# An antibody Fv against an Avibacterium plasmid stabilisation protein

The target was a plasmid stabilisation system protein from Avibacterium, possibly a single domain of it.

Target sequence: MPAKKLEVTLPAIRQLDEILSSVSDYTGSLKSSEKLNSELQKVFQRIAFLPKIGKKRDDETRELFCRHYRIVYREYDDRVEIITVIHSRRKYPLLSS

Starting Fv: VH: QVQLQESGPGLVKPSETLSLTCTVSGSSLIFAISHWVRQPPGKGLEGLGVIFTSYYTDYNSALMSRVTISKDNSKSQVSLKMSSLTAADTAVYYCARMIMRKFRDVWGQGTTVTVSS VL: DIQMTQSPSSLSASLGDRVTISCSASQGEYVVPNWYQQKPDGTVKLLIYYDDKDNSGVPSRFSGSGSGTDYTLTISSLQPEDIATYYCQQNRLHPWTFGGGTKLEIK

Co-folded model of the target and the binder:
């Protein structure tokens, strides 16, 4: 099966920006931030190839982890959409609707 | 002190591609979100697009077919390319960066680009 | 795209005056703008981020307020160095957009 189109929502992009900027600030190293980004992008691509790889959630989303970061996504007929990227210690507010 | 400096050609011909580079000096920790903005003579600021820390981009919808923003953190550089130039693209071009978590940004002085035969 | 409409396009005021500048978003609720100052020499500076006055280096006379789609920048006591053009800008929705600007002059 070909990979689905990969989309990343603006909220997820902003969360990713927070994570990468924080790592860069904390470590004083852009290299550490770029390595983390590369790993996350590889996970996003894996989701596009294997949309059902993540653990199913109650709201038709799925999740999986890259290091200590939770990635929440939704599969559509034509695409996968990354909707949340947060540190695993943060609560993810999940509403069954 | 952190400074951003735009560089590139001041005069470009119609139909050509504009290439500008923004170079950061003073601190390696300032590349959070990079922003290109232009200002035609006598007019207001117009955002061209942004590139995030993750390298994702977001472009002005009217210009998105002609604009590409990229960055190379190892060179402390952010680049703008804009194809199919017309006289309407004559403007001062600014680069800026924003650190969302610190509510700060830094702007370059701008570089004037004239599109003329 | 979200259109940010500023008014007035220009204004003149006396030193010490209270000045207000309006910015309206064409759609979306709570599209709280940033406010930028551009000096006559072209220098651009962020004044207000999301109505937050907690920026160091920004004089306390600058404040933002508003709700819904309608927002205001207020200068409580106009100073000589406040001669500038002021822009609102939203960065909550794609793509980021600026208002048309308000040129402030001192009588």
């Amino acid at each position: 099966m070909p990979a689905k189109k990969l989309e990343v929502t603006l909220p997820a992009i902003r969360q990713l920006d927070e994570i990468l900027s924080s790592v860069s600030d904390y470590t004083g190293s852009l290299k550490s931030s770029e390595k983390l980004n590369s790993e996350l992008q590889k996970v996003f691509q894996r989701i596009a190839f294997l949309p059902k790889i993540g653990k199913k959630r109650d709201d038709e989303t799925r999740e999986l982890f890259c290091r200590h970061y939770r990635i929440v996504y939704r599969e559509y007929d034509d695409r996968v959409e990354i909707i949340t990227v947060i540190h695993s210690r943060r609560k993810y507010p999940l509403l069954s609707s | 002190q952190v400074q951003l400096q735009e560089s590139g050609p001041g005069l470009v011909k119609p139909s050509e591609t504009l290439s500008l580079t923004c170079t950061v000096s003073g601190s390696s920790l300032i590349f959070a979100i990079s922003h290109w903005v232009r200002q035609p003579p006598g007019k207001g600021l117009e955002g061209l697009g942004v590139i995030f820390t993750s390298y994702y981009t977001d472009y002005n919808s009217a210009l998105m077919s002609r604009v590409t923003i990229s960055k190379d953190n190892s060179k402390s550089q952010v680049s703008l390319k804009m194809s199919s130039l017309t006289a309407a693209d004559t403007a001062v071009y600014y680069c800026a960066r924003m650190i969302m978590r610190k509510f700060r940004d830094v702007w370059g002085q701008g570089t004037t680009v004239t599109v003329s035969s | 795209d979200i259109q940010m409409t500023q008014s007035p396009s220009s204004l003149s005021a006396s030193l010490g005056d209270r000045v207000t500048i309006s910015c309206s978003a064409s759609q979306g609720e709570y599209v709280v703008p940033n406010w930028y100052q551009q000096k006559p020499d072209g220098t651009v500076k962020l004044l207000i981020y999301y109505d937050d006055k907690d920026n160091s280096g920004v004089p306390s006379r600058f404040s933002g307020s508003g709700s819904g789609t309608d927002y205001t920048l207020t200068i409580s006591s106009l100073q000589p160095e406040d001669i500038a053009t002021y822009y609102c800008q939203q960065n909550r929705l794609h793509p980021w957009t600026f208002g048309g600007g308000t040129k402030l002059e001192i009588k």

The site lay mainly on helices, where nonpolar Leu10, Ile13, Leu16 and Leu20 sat among polar residues such as Arg14, Asp17 and Asn37. Target residues appear without a prefix, while H: and L: mark the antibody's heavy and light chains, each numbered sequentially. All structures and outcomes came from computational prediction, and none was measured in an assay.

Each mutant was built on, and compared with, the working design, meaning the best obtained up to that point.

## 1. H:Y55W, H:Y56K and L:L93F

In CDR-H2, H:Tyr55 hydrogen-bonded to Glu34, while H:Tyr56 lay against Val8, Ile13 and Leu16 and hydrogen-bonded to Gln41. L:Leu93 in CDR-L3 grazed Leu10. Predicted affinity decreased sharply, and the starting design was retained. No reliable pose emerged. A lysine charge on a largely nonpolar patch may have been costly, but the three replacements were not separated.

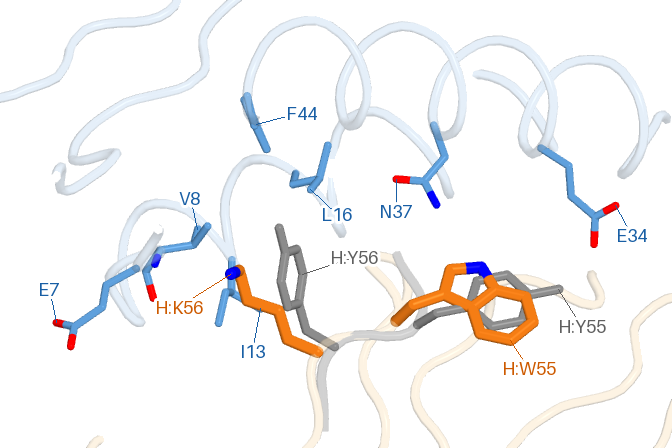
H:Y56K and H:Y55W overlaid on the earlier pose near Val8, Ile13 and Glu34, with old side chains gray, new ones orange and target residues blue. Each close-up shows one of several predicted models, with close polar atoms joined by dashes; only those that persist from model to model count as bonds in the text.

## 2. H:T53V

H:Thr53 in CDR-H2 touched Asp17 and Leu20, hydrogen-bonding to Asp17 through both backbone and side chain. The modelled interface improved, and this mutant became the working design. Valine preserved the packing and backbone bond, and H:Ser54 gained a hydrogen bond to Asp17. A methyl group probably suited Leu20 better than a hydroxyl, while the neighbouring serine satisfied the carboxylate.

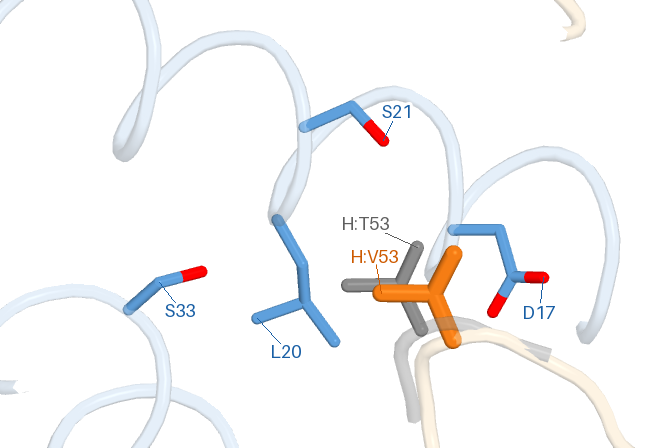
H:T53V beside Asp17, Leu20, Ser21 and Ser33.

## 3. H:I30F and H:S54G

H:Ile30 in CDR-H1 had no persistent target contact, whereas H:Ser54 touched Leu16 and hydrogen-bonded to Asp17 and Asn37. The pair was expected to reduce affinity greatly and was discarded. The antibody could not be placed with confidence, and loss of the well-connected serine seemed the likelier cause.

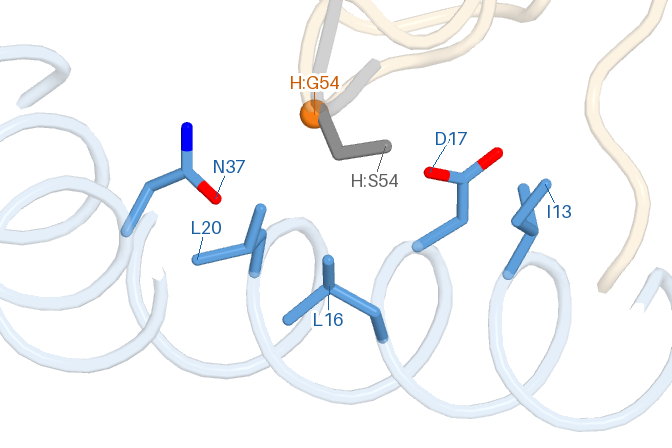
H:S54G among Leu16, Asp17 and Asn37.

## 4. L:K53N

L:Lys53 in CDR-L2 made no lasting contact with the target. Predicted affinity decreased, so the working design stood. Asparagine found no partner either, and the contacts did not explain the decline.

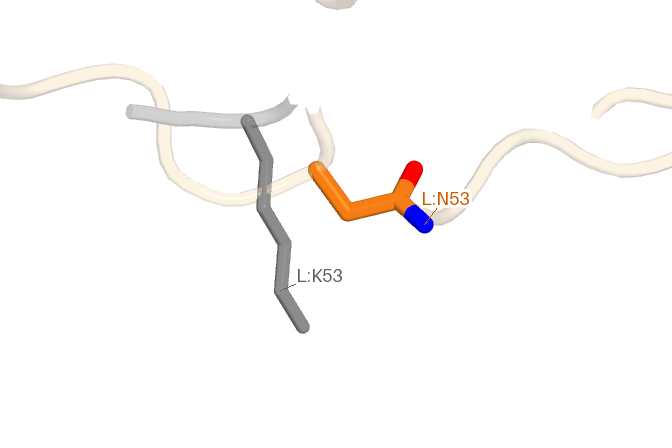
L:K53N, with no target residue near enough to be drawn.

## 5. H:Y56M, L:K53N and L:W96R

H:Tyr56 covered Val8, Ile13, Leu16 and Gln41, L:Lys53 had no steady partner, and L:Trp96 in CDR-L3 brushed Arg14. Predicted affinity increased, and all three replacements were carried forward.

Methionine still met Val8, Ile13 and Gln41, without the Leu16 contact or the hydrogen bond, and L:Arg96 rested against Leu10. H:Met100 in CDR-H3 gained contacts with Asp17 and Glu18, as did L:Tyr50 with Arg14, while H:Tyr55 and framework H:Asn73 lost their bonds to Glu34. The Fv may have settled differently once two bulky rings were gone. No single replacement could be credited, although L:K53N had been unfavourable alone.

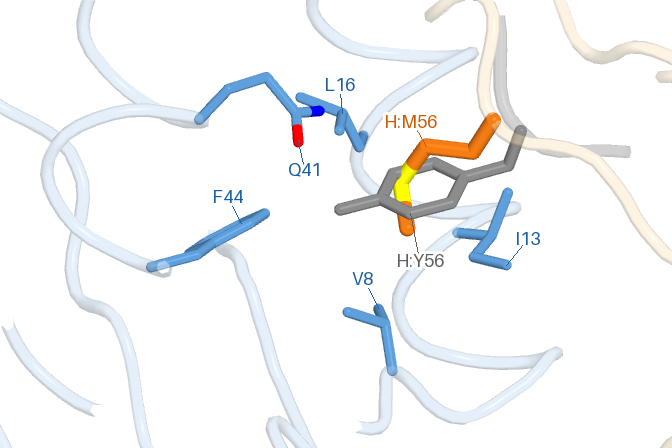
H:Y56M with Val8, Ile13, Leu16 and Gln41.

## 6. H:I30F and H:S54G

In the new working design, H:Ile30 still lacked a partner, and H:Ser54 touched Leu16 and made backbone hydrogen bonds to Asp17 and Asn37. The modelled interface deteriorated severely, and neither replacement was kept. Phenylalanine reached Leu20, Ser24, Leu30 and Ser33. Glycine retained the backbone bonds but lost Leu16, and other loops lost contacts with Pro11, Arg14 and Glu18. The added aromatic packing apparently could not compensate.

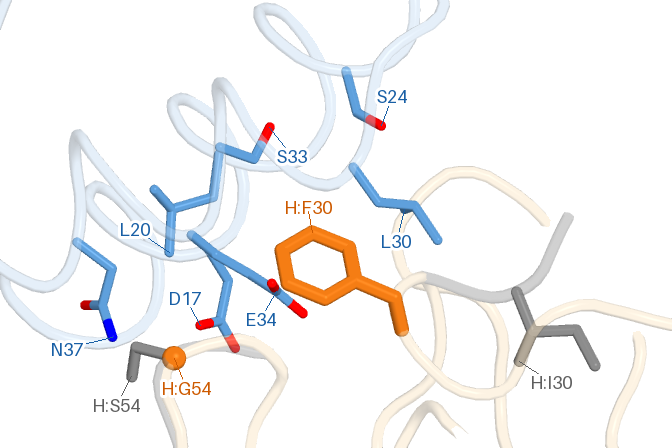
H:S54G and H:I30F near Asp17, Leu20, Leu30 and Asn37.

## 7. H:S54G

H:Ser54, next to Leu16, Asp17 and Asn37, was now replaced alone. Predicted affinity decreased steeply, so serine stayed. The backbone bonds survived, but the same contacts with Leu16, Pro11, Arg14 and Glu18 disappeared. This replacement was thus sufficient for a large loss. Glycine removed a small packing surface and probably loosened a loop that helped position the rest of the Fv.

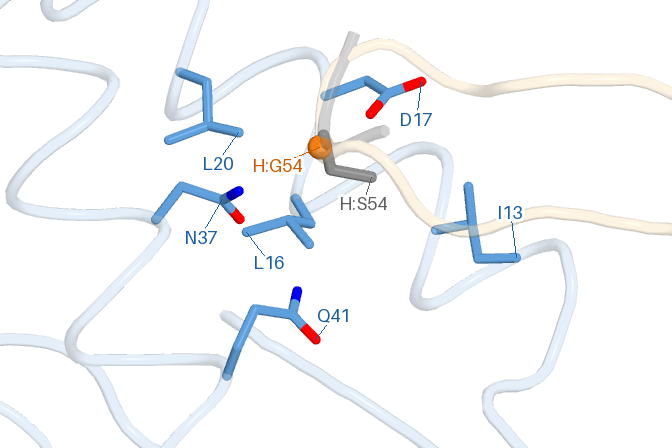
H:S54G with Ile13, Leu16, Asp17 and Asn37.

## 8. H:I33S, H:F52A and H:S54G

H:Ile33 in CDR-H1 grazed Asp17, H:Phe52 in CDR-H2 spanned Leu10, Ile13 and Asp17, and H:Ser54 met Leu16, Asp17 and Asn37. This mutant was expected to reduce affinity drastically and was set aside. It gave no dependable pose. Glycine could have accounted for the decline by itself, although removing the phenyl ring probably left a gap over the helix as well.

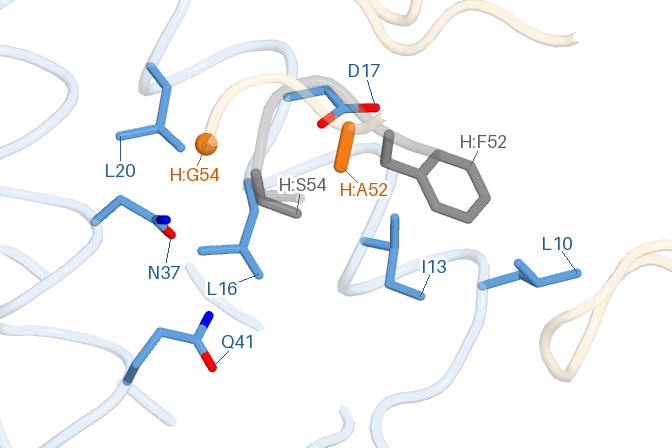
H:S54G and H:F52A facing Leu10, Ile13, Leu16 and Asp17.

## 9. H:I30F, L:V32W and L:N91G

Neither H:Ile30 nor L:Val32 in CDR-L1 engaged the target steadily, and L:Asn91 in CDR-L3 only brushed Leu10. The modelled interface deteriorated markedly, leaving the working design unchanged. None of the new residues held a contact. Packing against Glu18 and Pro11 was lost, along with the hydrogen bond from L:His94 to the Val8 backbone. Added bulk or flexibility may have disturbed the light-chain loops.

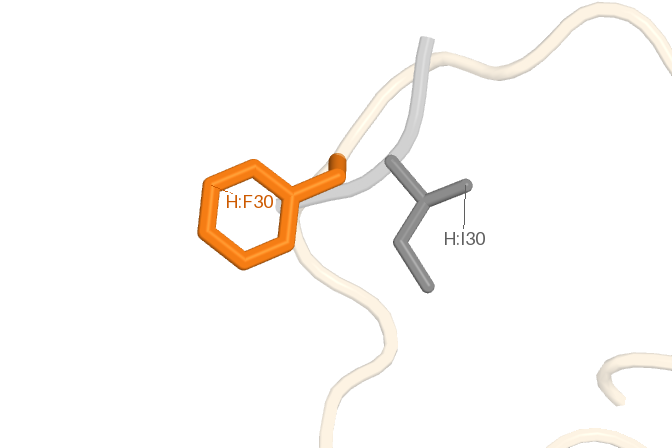
H:I30F, with no target residue within drawing range.

## 10. H:F31L and L:R92K

H:Phe31 in CDR-H1 lay across Ser21, Ser24, Leu30 and Ser33, and L:Arg92 in CDR-L3 rested on Pro11. Predicted affinity decreased, and the pair was dropped. Leucine merely skimmed Ser21, while lysine left Pro11 for a marginal contact with Leu10. Both replacements conserved chemical character but gave up packing, so either could have contributed.

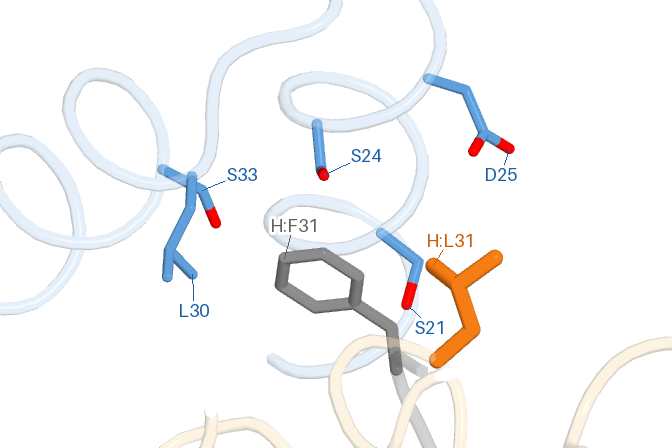
H:F31L near Ser21, Ser24, Leu30 and Ser33.

## 11. H:F52Q, L:Y50N and L:R92K

H:Phe52 covered Leu10, Ile13 and Asp17, L:Tyr50 in CDR-L2 lay against Arg14, and L:Arg92 touched Pro11. A large decrease in predicted affinity ruled this mutant out. Its binding geometry remained uncertain. Exchanging two aromatic rings for smaller, polar amides plausibly removed too much packing surface.

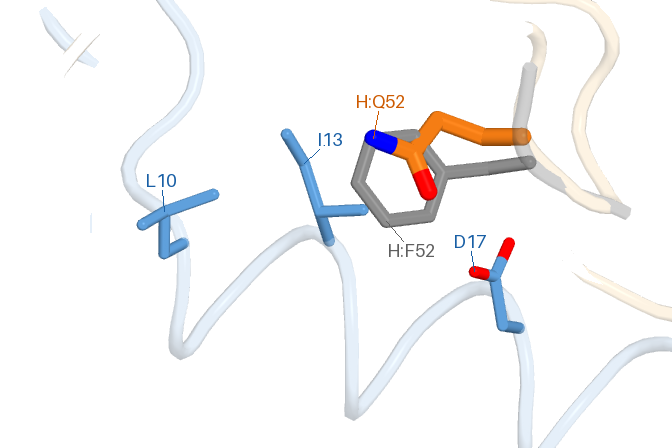
H:F52Q opposite Leu10, Ile13 and Asp17.

## 12. H:F52H and L:R92F

Here different rings took the places of H:Phe52, over Leu10, Ile13 and Asp17, and L:Arg92, on Pro11. The modelled interface deteriorated greatly, and both original residues stayed. Histidine kept Ile13 and hydrogen-bonded to Asp17 but lost Leu10, while L:Phe92 only grazed Leu10 and Arg14. L:Arg96 left Leu10 and approached the like charge of Arg14, and the L:Tyr50 contact and L:His94 hydrogen bond vanished. Lost packing and repulsion probably outweighed the new hydrogen bonds, including one from H:Asn73 to Glu34.

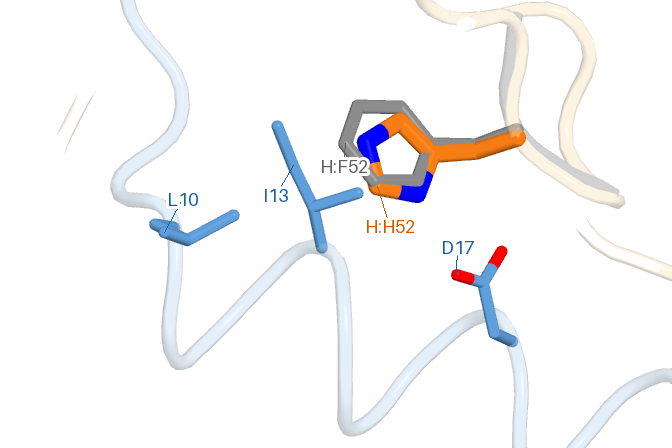
H:F52H with Leu10, Ile13 and Asp17.

## 13. L:N91G

L:Asn91 made only a glancing contact with Leu10. Its replacement was expected to reduce affinity and was not adopted. Glycine had no steady partner, and L:Tyr50, L:Arg92 and L:His94 lost interactions with Arg14, Pro11 and Val8, respectively. New contacts from H:Arg101 to Ser22 and L:Leu93 to Pro11 did not make up the difference. Asparagine may therefore have served mainly to shape CDR-L3.

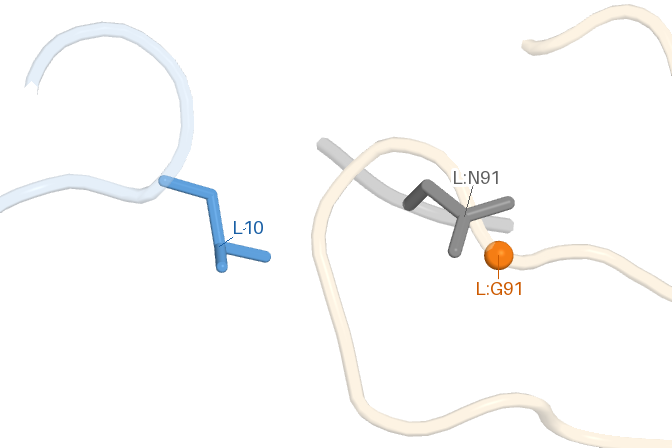
L:N91G beside Leu10.

## 14. H:M56L

H:Met56 sat against Val8, Ile13 and Gln41. Predicted affinity was essentially unchanged, and methionine was retained. Leucine met Val8 and Ile13 but not Gln41, which suggested that covering the two nonpolar residues was what mattered here.

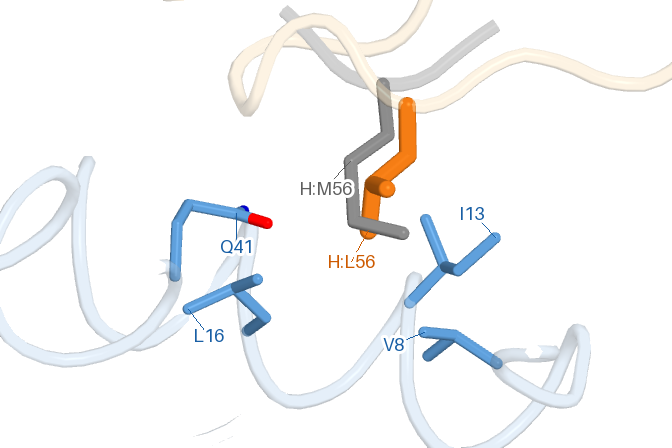
H:M56L near Val8, Ile13, Leu16 and Gln41.

## 15. H:I30F and H:F31L

H:Ile30 had no stable contact, while its neighbour H:Phe31 covered Ser21, Ser24, Leu30 and Ser33. Together the replacements were expected to enhance affinity, and both entered the working design. H:Phe30 packed against Leu30, Ser33 and Glu34, and H:Leu31 against Ser21 and Leu30. Each had previously appeared only in unfavourable combinations, and neither was tested alone. The smaller leucine may have made room for the adjacent ring, letting both share target Leu30.

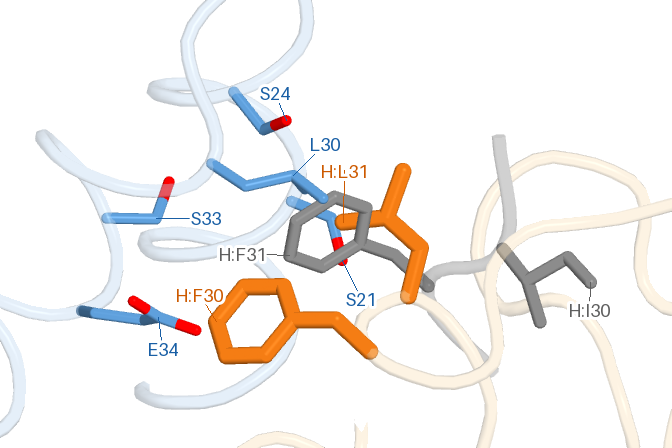
H:F31L and H:I30F with Ser21, Leu30, Ser33 and Glu34.

## 16. H:M56Y, L:V32W and L:D51A

H:Met56 now touched Val8 and Ile13, while L:Val32 and the CDR-L2 residue L:Asp51 had no regular partners. The modelled interface deteriorated sharply, and the mutant was rejected. Tyrosine recovered Leu16 and its hydrogen bond to Gln41, but neither new light-chain residue engaged the target. L:Tyr50 and L:Asn91 lost their interactions with Arg14, and L:His94 its bond to Val8. L:V32W had now featured in two large declines, making its bulk a possible but unproven cause.

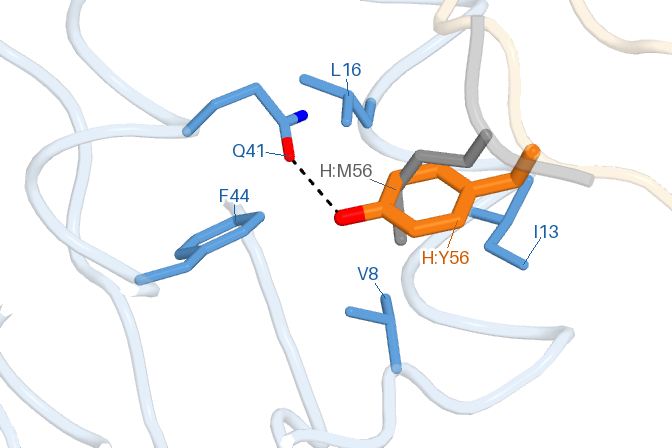
H:M56Y among Val8, Ile13, Leu16 and Gln41.

## The final design and the target's preferences

Mutant 15 was the best overall, combining H:I30F, H:F31L, H:T53V, H:Y56M, L:K53N and L:W96R. Its interface was modelled with confidence, and its predicted affinity was far above that of the starting Fv.

Final Fv: VH: QVQLQESGPGLVKPSETLSLTCTVSGSSLFLAISHWVRQPPGKGLEGLGVIFVSYMTDYNSALMSRVTISKDNSKSQVSLKMSSLTAADTAVYYCARMIMRKFRDVWGQGTTVTVSS VL: DIQMTQSPSSLSASLGDRVTISCSASQGEYVVPNWYQQKPDGTVKLLIYYDDNDNSGVPSRFSGSGSGTDYTLTISSLQPEDIATYYCQQNRLHPRTFGGGTKLEIK

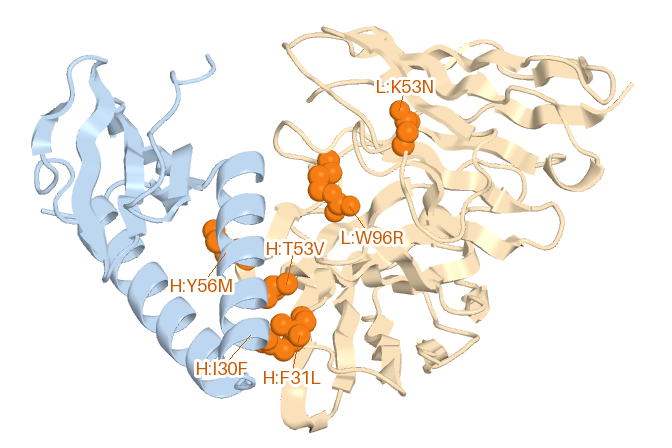
The final complex, with the target pale blue, the binder pale orange and side chains that differ from the start as orange spheres.

The predictions favoured an interface centred on CDR-H2: phenylalanine at H:52 over Leu10 and Ile13, valine at H:53 against Leu20, and serine at H:54 touching Leu16 and bonding to Asp17 and Asn37. At H:56, methionine or leucine served to cover Val8 and Ile13. On one flank, the paired H:Phe30 and H:Leu31 packed against Leu30, and H:Arg101 formed a salt bridge with Asp25. On the other, L:Tyr50 and L:Asn91 held Arg14, L:Arg92 met Pro11, and L:His94 and L:Arg96 lay against Leu10.

The models disfavoured glycine at H:54 strongly and at L:91 more moderately. Smaller or polar residues at H:52, lysine at H:56, tryptophan at L:32 and replacements of L:Arg92 also fared poorly, though only combinations were tested. Overall, the predictions favoured preserving contacts across both chains over gaining a local hydrogen bond.